# Refining a minibinder against a cupin

The binder covers a patch of strands and loops on a cupin from unclassified Betaproteobacteria; the sequence used may be a single domain. The patch mixes aromatic and aliphatic side chains with acids and arginines. The binder, 63 residues long, meets it mainly through a loop and the second helix.

Target sequence: MPNHFSFDEPAPLPEIDFPRPDRLISGNPQRTTWNRYEREGVFAGEWACEVGAWRIEFGPHMHEYFQVISGRCRVTDDNGVTKEYGPGDSFVGGPGLAGTFEVIEPILKRYMIVDRPV

Starting binder: DRRAELPEAYKEFVEENPHDIDALIVVIKSKFRAYLKKKGLEDLAGFTSEEFAAAEEYVRKNQ

Modelled complex:
């Protein structure tokens, strides 16, 4: 059982969903998740999304890192701070982040998420 | 057959865990499995993606 691997290995079966209707702002973007790692509240993989926007709210134990591989997104928090991420750019978000996630160009990102009580 | 209980169990999970349903789908499923085990419903934790999607739809229709 290897404790390391490459994202160049064959992708797992995707999972597909859509933003909740009560949080949707624009579009009806399909979201596709290829989760490659799940252990003790740690998740890592790749995620793709069509153009659209929805409201996000990170729970009290959630941390996310992602790097954009292709496409473009914008995150605006409830304090009005807006940041945009294109290919090669990296994001870190932590507990209590609340705002809007907007996909400006169809995006592919690589993520690691930690969501576990301390 | 306890599989018929899965949609209502997910509805309760959503009501009790509003932040958990804003995560990526894989995180939501992981937390929902943990919820089921905590509630003594471990037999349901083997739900399929199709069963989960049906539970999501049930919750959406009954909001």
């Amino acid at each position: 059982m290897p404790n390391h691997f490459s994202f160049d290995e064959p992708a797992p079966l995707p999972e597909i969903d859509f933003p909740r209707p009560d949080r949707l702002i624009s579009g009806n973007p399909q979201r596709t998740t290829w989760n490659r790692y799940e252990r003790e509240g740690v998740f890592a993989g790749e995620w793709a999304c069509e153009v659209g926007a929805w409201r996000i709210e990170f729970g009290p134990h959630m941390h996310e890192y992602f790097q954009v591989i292709s496409g473009r997104c914008r995150v605006t928090d409830d304090n009005g701070v807006t940041k945009e991420y294109g290919p090669g750019d990296s994001f870190v978000g932590g507990p209590g982040l609340a705002g809007t996630f907007e996909v400006i160009e169809p995006i592919l990102k690589r993520y690691m998420i930690v969501d576990r009580p301390v | 057959d306890r599989r018929a209980e899965l949609p209502e169990a997910y509805k309760e999970f959503v009501e009790e865990n509003p932040h958990d349903i804003d995560a990526l789908i894989v995180v939501i499923k992981s937390k929902f499995r943990a919820y089921l085990k905590k509630k003594g419903l471990e037999d349901l934790a083997g739900f399929t993606s199709e069963e989960f999607a049906a539970a999501e739809e049930y919750v959406r229709k009954n909001q």

All structures and outcomes here are computed, with each edit judged from a predicted interface rather than measured. Each mutant is compared with the template, the best design so far, and replaces it only by ranking higher. Edited residues always belong to the binder.

## 1. Positions 27 and 30

The edits are Val27 to Glu and Ser30 to Phe. Val27 rests against the target's Phe43, Ile113 and Asp115, while Ser30 touches Phe43 and hydrogen-bonds to the target's Glu38. The mutant is predicted to bind more weakly. The model cannot place it reliably, so no new contacts can be read. An acid beside Asp115 and the loss of a hydroxyl are both plausible costs.

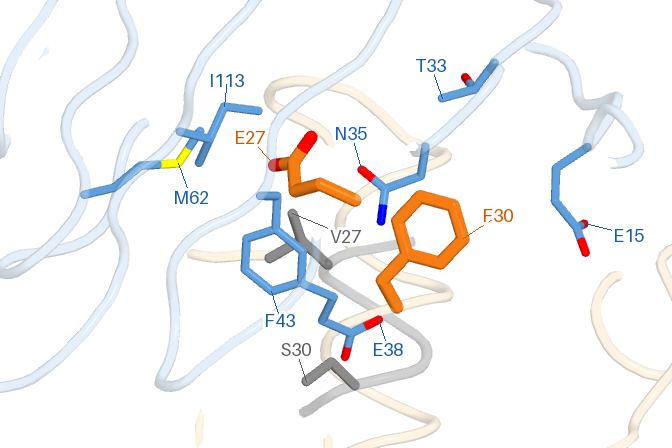
Ser30 to Phe and Val27 to Glu near the target's Glu38, Phe43 and Ile113, with old side chains gray, new ones orange and target residues blue. Here and below, any dashes link polar atoms that lie close in one sampled model; a bond that most other predictions lack is treated as absent in the text.

## 2. Positions 23, 24 and 29

Ala23 changes to Glu, Leu24 to Asn and Lys29 to Ser. On the target, Ala23 touches Met62, Leu24 lies against Trp47, Tyr111 and Ile113, and Lys29 pairs with Glu15. Predicted binding is about the same, so the template stays. Glu23 gains hydrogen bonds to the target's Arg31 and Trp54, Asn24 keeps only Ile113, and Ser29 loses contact. Gains and losses may cancel.

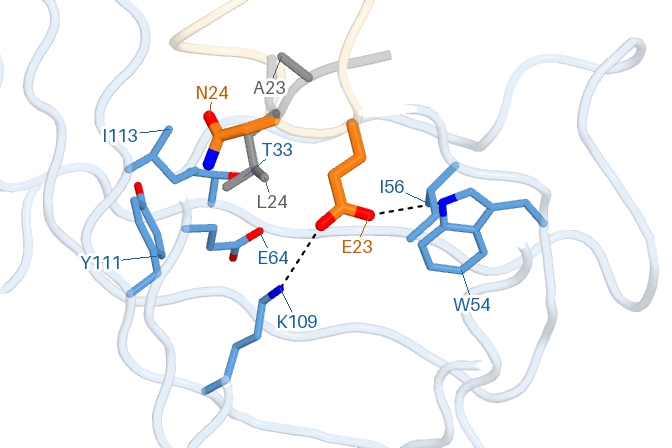
Leu24 to Asn and Ala23 to Glu, with the target's Trp54, Tyr111 and Ile113.

## 3. Positions 14, 24, 28 and 60

This mutant takes Val14 to Leu, Leu24 to His, Ile28 to Lys and Arg60 to Val. Leu24 sits in its hydrophobic patch, Val14 grazes the target's Arg20, Arg60 touches the target's Pro21, and Ile28 has no lasting contact. The modelled interaction gets stronger, and all four edits enter the template. His24 hydrogen-bonds to the target's Thr33 while still touching Trp47 and Ile113. Val60 keeps Pro21, and Leu14 and Lys28 stay clear. The new bond may help, but no edit is isolated.

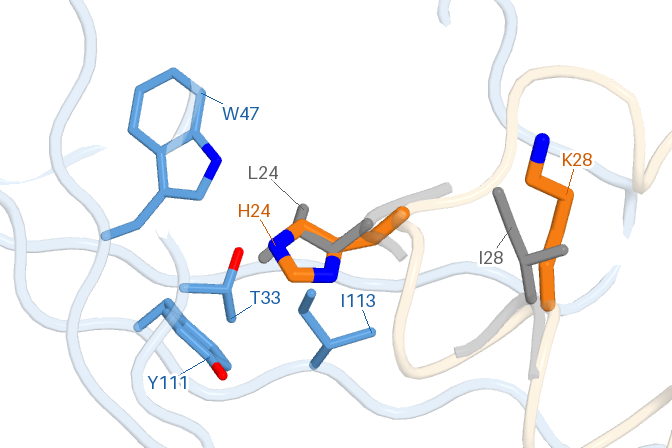
Leu24 to His and Ile28 to Lys, with the target's Thr33, Trp47 and Ile113.

## 4. Positions 4, 19 and 25

Next come Ala4 to Lys, His19 to Glu and Ile25 to Phe. Ala4 is off the interface, His19 leans on the target's Gly59 and Pro60, and Ile25 on its Glu15 and Asp17. The mutant ranks far lower. No dependable arrangement emerges, leaving the cause open, though an acid at 19 may be unwelcome near the target's Glu57.

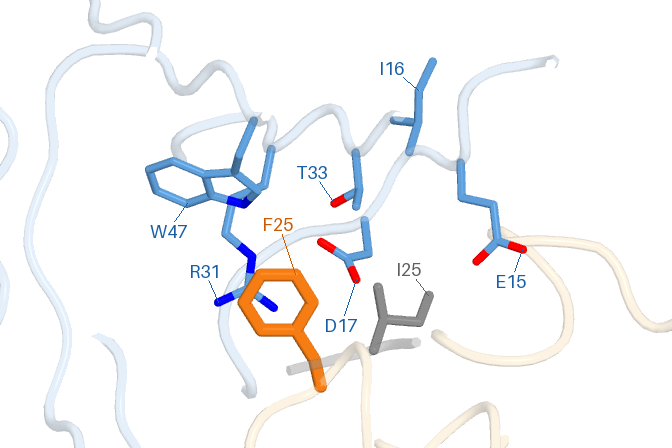
Ile25 to Phe, with the target's Glu15, Asp17 and Trp47.

## 5. Positions 3, 19 and 25

Arg3, which makes no steady contact, changes to Glu, alongside His19 to Glu and Ile25 to Leu. His19 and Ile25 start with the same partners as before. Predicted binding is weaker. Leu25 preserves the contacts of isoleucine, but Glu19 disengages and the binder's His24 loses its bond to the target's Thr33. A loosened loop could explain the drop.

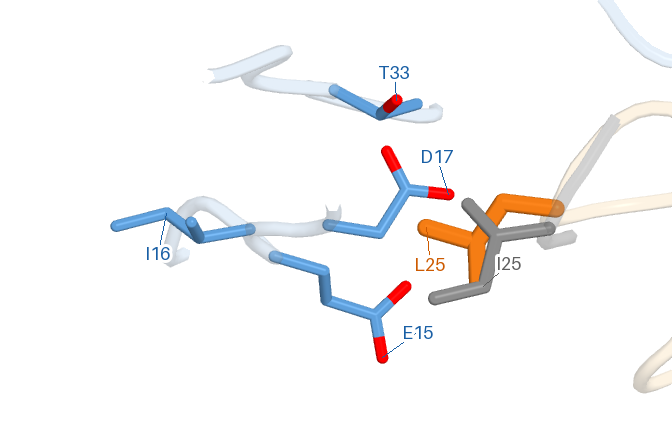
Ile25 to Leu, with the target's Glu15, Asp17 and Thr33.

## 6. Positions 22 and 56

Here Asp22 goes to Phe and Glu56 to Gln. Asp22 forms a salt bridge with the target's Arg23 but lies near its like-charged Glu57; Glu56 skims the target's Arg20. This is a poorer predicted binder. Phe22 touches Arg23 and Glu57, the binder shifts, and its His19 leaves the target's Gly59 and Pro60. Relieving the repulsion apparently does not repay the lost salt bridge.

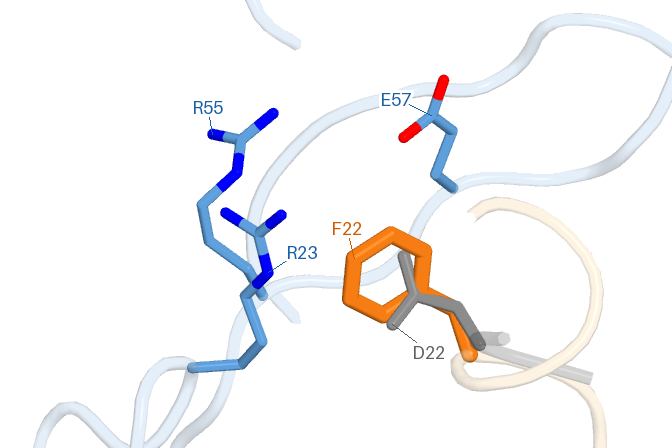
Asp22 to Phe, with the target's Arg23, Arg55 and Glu57.

## 7. Positions 22, 25 and 56

The edits are Asp22 to Trp, Ile25 to Val and Glu56 to Ser. On the target, the old residues meet Arg23, the Glu15 and Asp17 pair, and, faintly, Arg20, respectively. Again the modelled interaction gets weaker. Val25 keeps its partners, but Trp22 only brushes the surface and Ser56 makes no contact. The binder moves, losing its bond to the target's Thr33. A large ring seems a poor substitute for an acid beside arginine.

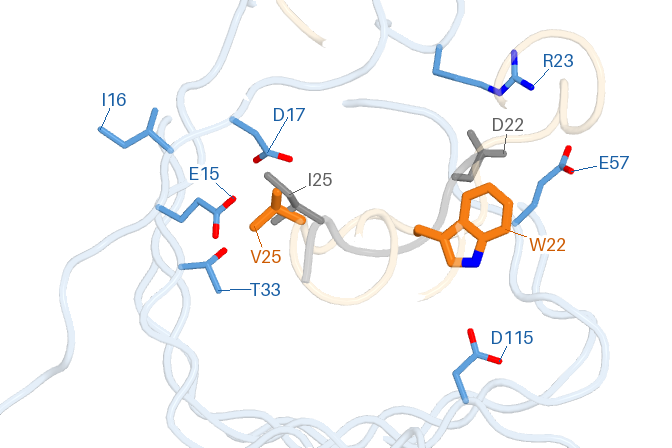
Asp22 to Trp and Ile25 to Val, with the target's Asp17, Arg23 and Glu57.

## 8. Positions 22, 24, 25 and 30

This mutant combines Asp22 to Tyr, His24 to Ser, Ile25 to Thr and Ser30 to Tyr. In order, the old residues engage the target's Arg23, Thr33, Glu15 with Asp17, and Glu38. It ranks lower. Thr25 hydrogen-bonds to the target's Asp17, and Tyr30 to the backbone of its Glu40 and Gly41. However, the Arg23 salt bridge and the bonds to Thr33 and Glu38 disappear, which may outweigh those additions.

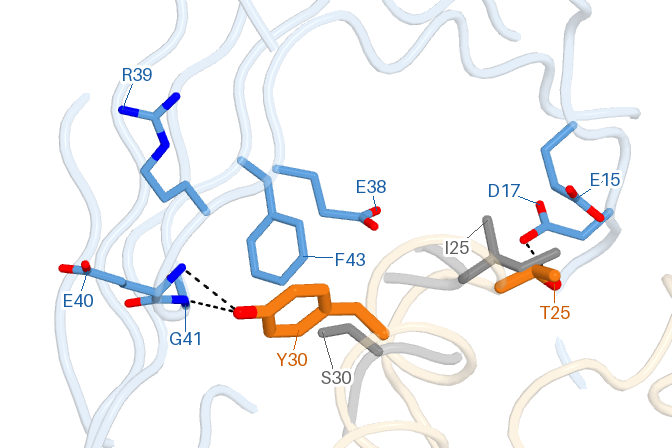
Ser30 to Tyr and Ile25 to Thr, with the target's Asp17, Glu38, Glu40 and Gly41.

## 9. Positions 3, 24 and 61

Arg3 changes to Glu, His24 to Asn and Lys61 to Glu. Only His24 contacts the target, at Thr33, Trp47 and Ile113. The mutant is predicted to bind more tightly and becomes the template. Asn24 retains just the hydrogen bond to Thr33, while the binder's Val26 gains contact with the target's Glu15 and Thr33. The smaller amide may let the helix settle, although the two distant charge reversals could also contribute.

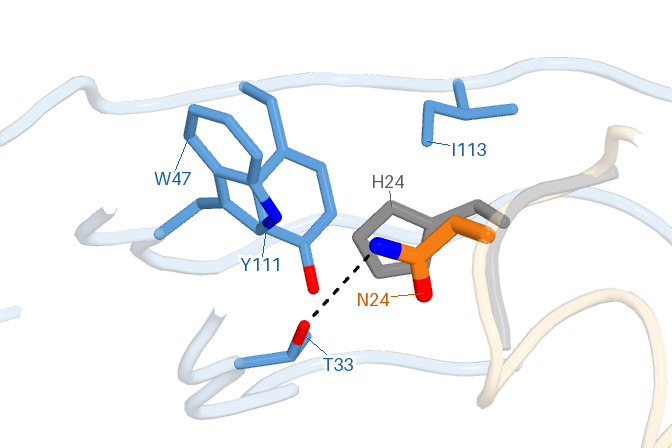
His24 to Asn, with the target's Thr33, Trp47 and Ile113.

## 10. Positions 21 and 34

Ile21, which lies against the target's Arg20, goes to Ala, and Ala34, with no steady partner, goes to Lys. Predicted binding is stronger, and both edits are carried forward. Ala21 still touches Arg20, and Lys34 just reaches the target's Gly41. The binder's Asp22 gives up its Arg23 salt bridge, leaves the target's Glu57 and hydrogen-bonds to the Arg20 backbone; it now pairs with the target's Arg31. Trimming position 21 may make room for this arrangement.

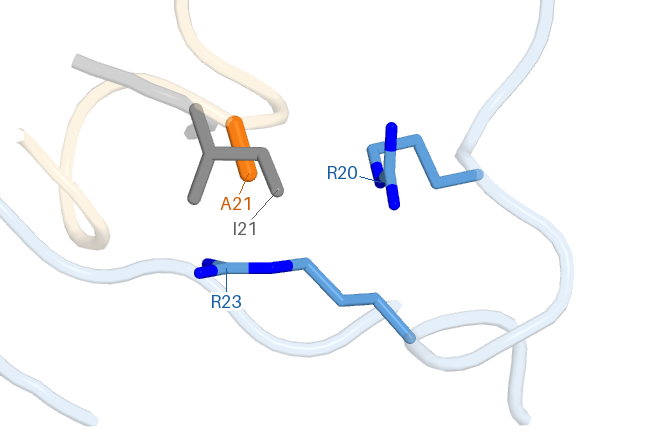
Ile21 to Ala, with the target's Arg20 and Arg23.

## 11. Positions 8, 20 and 24

The edits are Glu8 to Lys, Asp20 to Met and Asn24 to His. Glu8 is off the interface, Asp20 sits near the target's like-charged Asp115, and Asn24 bonds to the target's Thr33. The result is a poorer predicted binder. Met20 hardly reaches Asp115, His24 trades Thr33 for the target's Ile113, and the binder's Asp22 swings back toward Arg23 and Glu57. Losing the loop's hydrogen bonds probably outweighs any relief from repulsion.

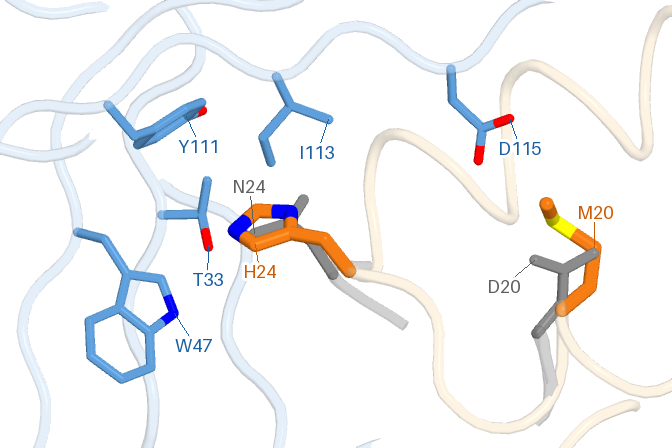
Asn24 to His and Asp20 to Met, with the target's Thr33, Ile113 and Asp115.

## 12. Positions 25 and 56

Ile25 changes to Val and Glu56 to Ala. Ile25 spans the target's Glu15 and Asp17, and Glu56 now forms a salt bridge with its Arg20. The modelled interaction gets weaker. Val25 reaches only Asp17, Ala56 touches nothing, and the binder's Asp22 loses the target's Arg20 and Arg31. Either shortened side chain could be responsible.

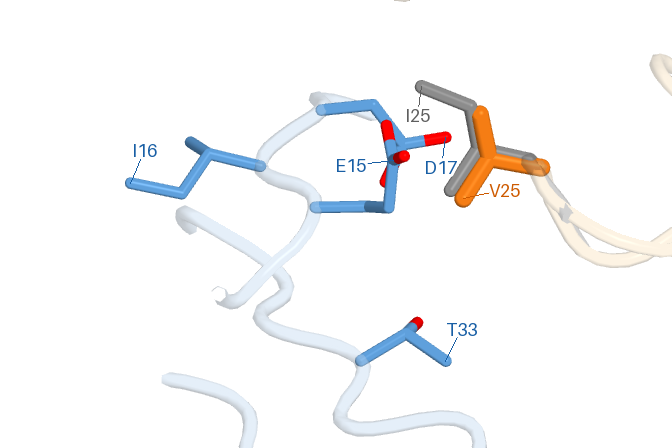
Ile25 to Val, with the target's Glu15 and Asp17.

## 13. Positions 19, 24 and 25

This mutant carries His19 to Glu, Asn24 to His and Ile25 to Phe. On the target, His19 touches Glu57 and Gly59, Asn24 holds Thr33, and Ile25 covers Glu15 and Asp17. Predicted binding is much weaker. The binder shifts: Glu19 detaches, His24 moves to the target's Met62 and Ile113, and Phe25 lies against its Asp17, Arg31 and Trp47. Repulsion between Glu19 and Glu57 may contribute.

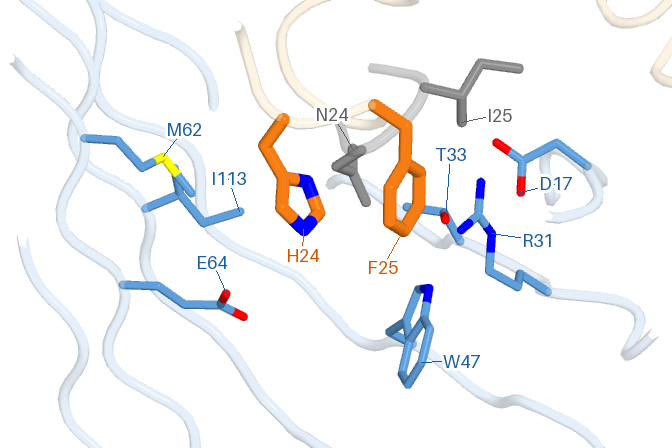
Ile25 to Phe and Asn24 to His, with the target's Arg31, Trp47, Met62 and Ile113.

## 14. Positions 20 and 25

Asp20, near the target's Asp115, goes to Met, and Ile25, against its Glu15 and Asp17, goes to Phe. The mutant ranks lower. Phe25 finds no new partners, and Met20 makes only glancing contact. The binder's Ala21 and Asp22 both leave the target's Arg20, suggesting that added bulk unsettles the loop.

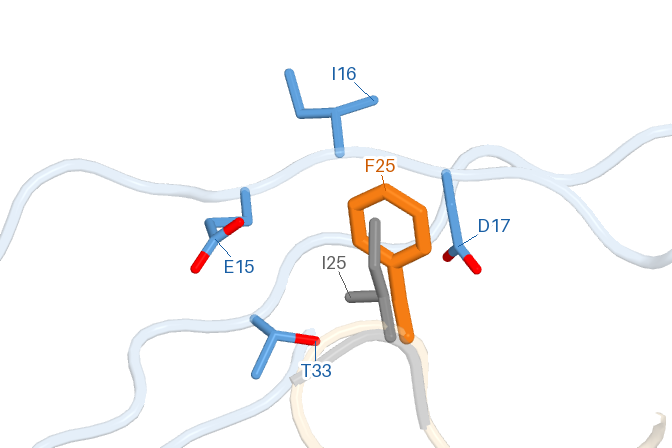
Ile25 to Phe, with the target's Glu15, Asp17 and Thr33.

## 15. Positions 24 and 25

Asn24 to His is paired with Ile25 to Phe, changing the residues that meet the target's Thr33 and its Glu15 and Asp17. The design is predicted to bind more weakly. Phe25 keeps those acids, but His24 touches only the target's Ile113, and the loop again releases Arg20. Mutant 13 differs only by Glu19 and falls further, which points to that acid as a cost of its own.

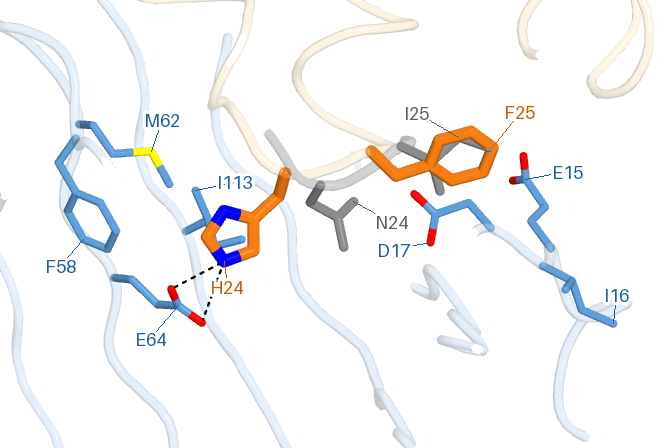
Ile25 to Phe and Asn24 to His, with the target's Glu15, Asp17 and Ile113.

## 16. Positions 20, 24 and 25

Asp20 to Met, Asn24 to His and Ile25 to Phe now come together, replacing the residues beside the target's Asp115, Thr33 and Asp17, respectively. Predicted binding is weaker. His24 touches the target's Phe58, Met62 and Ile113 and hydrogen-bonds to its Glu64; Met20 and Phe25 behave as in mutant 14. The new contacts seem not to compensate for those lost at Thr33 and Arg20.

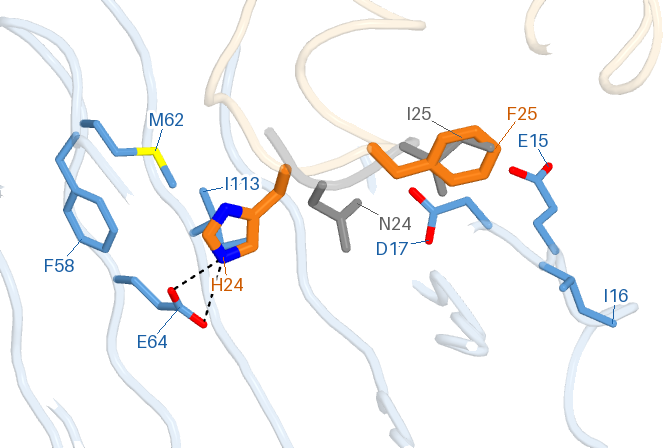
Asn24 to His and Ile25 to Phe, with the target's Phe58, Met62, Glu64 and Ile113.

## 17. Positions 24, 26, 29 and 63

The edits are Asn24 to Phe, Val26 to Arg, Lys29 to Arg and Gln63 to Pro. On the target, Asn24 bonds to Thr33, Val26 nestles among Glu15, Thr33, Asn35 and Phe43, Lys29 pairs with Glu15, and Gln63 grazes Arg20 and Asp22. The mutant ranks far lower. Phe24 finds hydrophobic partners, both arginines pair with Glu15, and Arg26 also takes the target's Glu38, which the binder's Ser30 loses. Crowding is possible, but the contacts do not explain so large a fall.

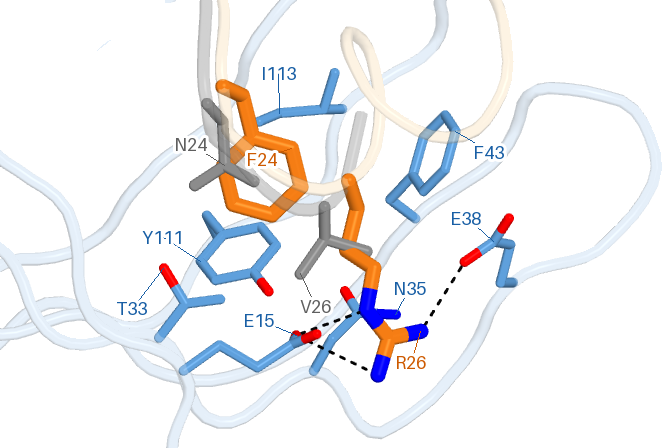
Val26 to Arg and Asn24 to Phe, with the target's Glu15, Thr33, Glu38 and Phe43.

## 18. Positions 21, 22, 34 and 63

Ala21 changes to Asp, Asp22 to Gln, Lys34 to Asn and Gln63 to Asp. Ala21 touches the target's Arg20, the binder's Asp22 engages Arg20, Arg23 and Arg31, and the other two make slight contacts. The modelled interaction gets much weaker. Asp21 and Asp63 pair with the target's Arg23 and Arg20, respectively, but both approach the target's own Asp22. Gln22 turns toward the target's Glu57, and the binder's Glu56 loses its salt bridge. The placement of acids appears to matter more than their number.

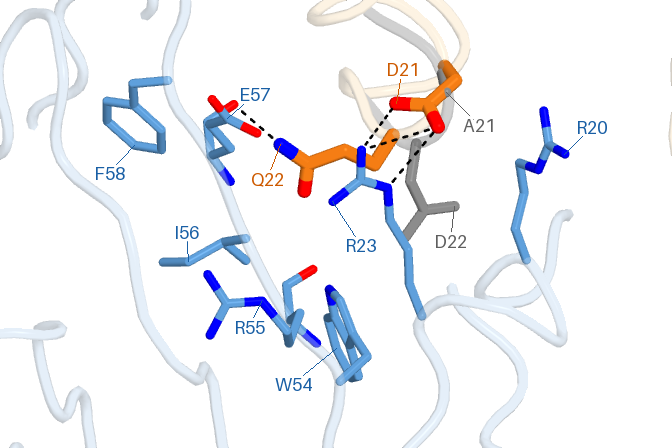
Asp22 to Gln and Ala21 to Asp, with the target's Arg20, Arg23 and Glu57.

## The resulting design

The best design is mutant 10, which ranks far above the start and has a confidently predicted interface. Its net edits are Arg3 to Glu, Val14 to Leu, Ile21 to Ala, Leu24 to Asn, Ile28 to Lys, Ala34 to Lys, Arg60 to Val and Lys61 to Glu.

Final binder: DREAELPEAYKEFLEENPHDADANIVVKKSKFRKYLKKKGLEDLAGFTSEEFAAAEEYVVENQ

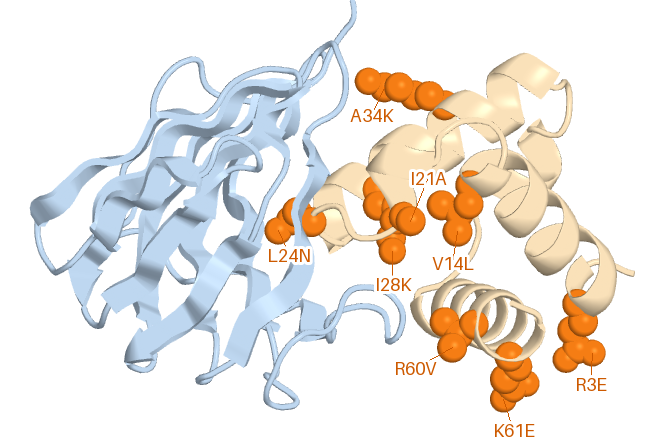
The whole final complex, with the target pale blue, the binder pale orange and side chains that differ from the start as orange spheres.

## What this target wants

Because edits came in groups, these preferences are inferences. In the binder's loop, the predictions favor histidine at 19, a small residue at 21, aspartate at 22 to meet the target's Arg20 backbone and Arg31, and a compact polar residue at 24 that hydrogen-bonds to the target's Thr33.

Along the second helix, they favor keeping Ile25, Val26 and Val27 against the target's strands, with the valines on its Phe43. The binder's Lys29, Ser30 and Lys31 answer the target's Glu15, Glu38 and Asp115, and Glu56 in the third helix pairs with the target's Arg20.

The predictions disfavor an acid at binder position 19 and aromatic rings at 22 or 25. Mutants with an acid at 21 or 27, methionine at 20, arginine at 26 or a ring at 30 also rank lower. Above all, the predictions favor preserving the loop's hold on the target's Arg20 and Thr33 over adding bulk or charge to reach new partners.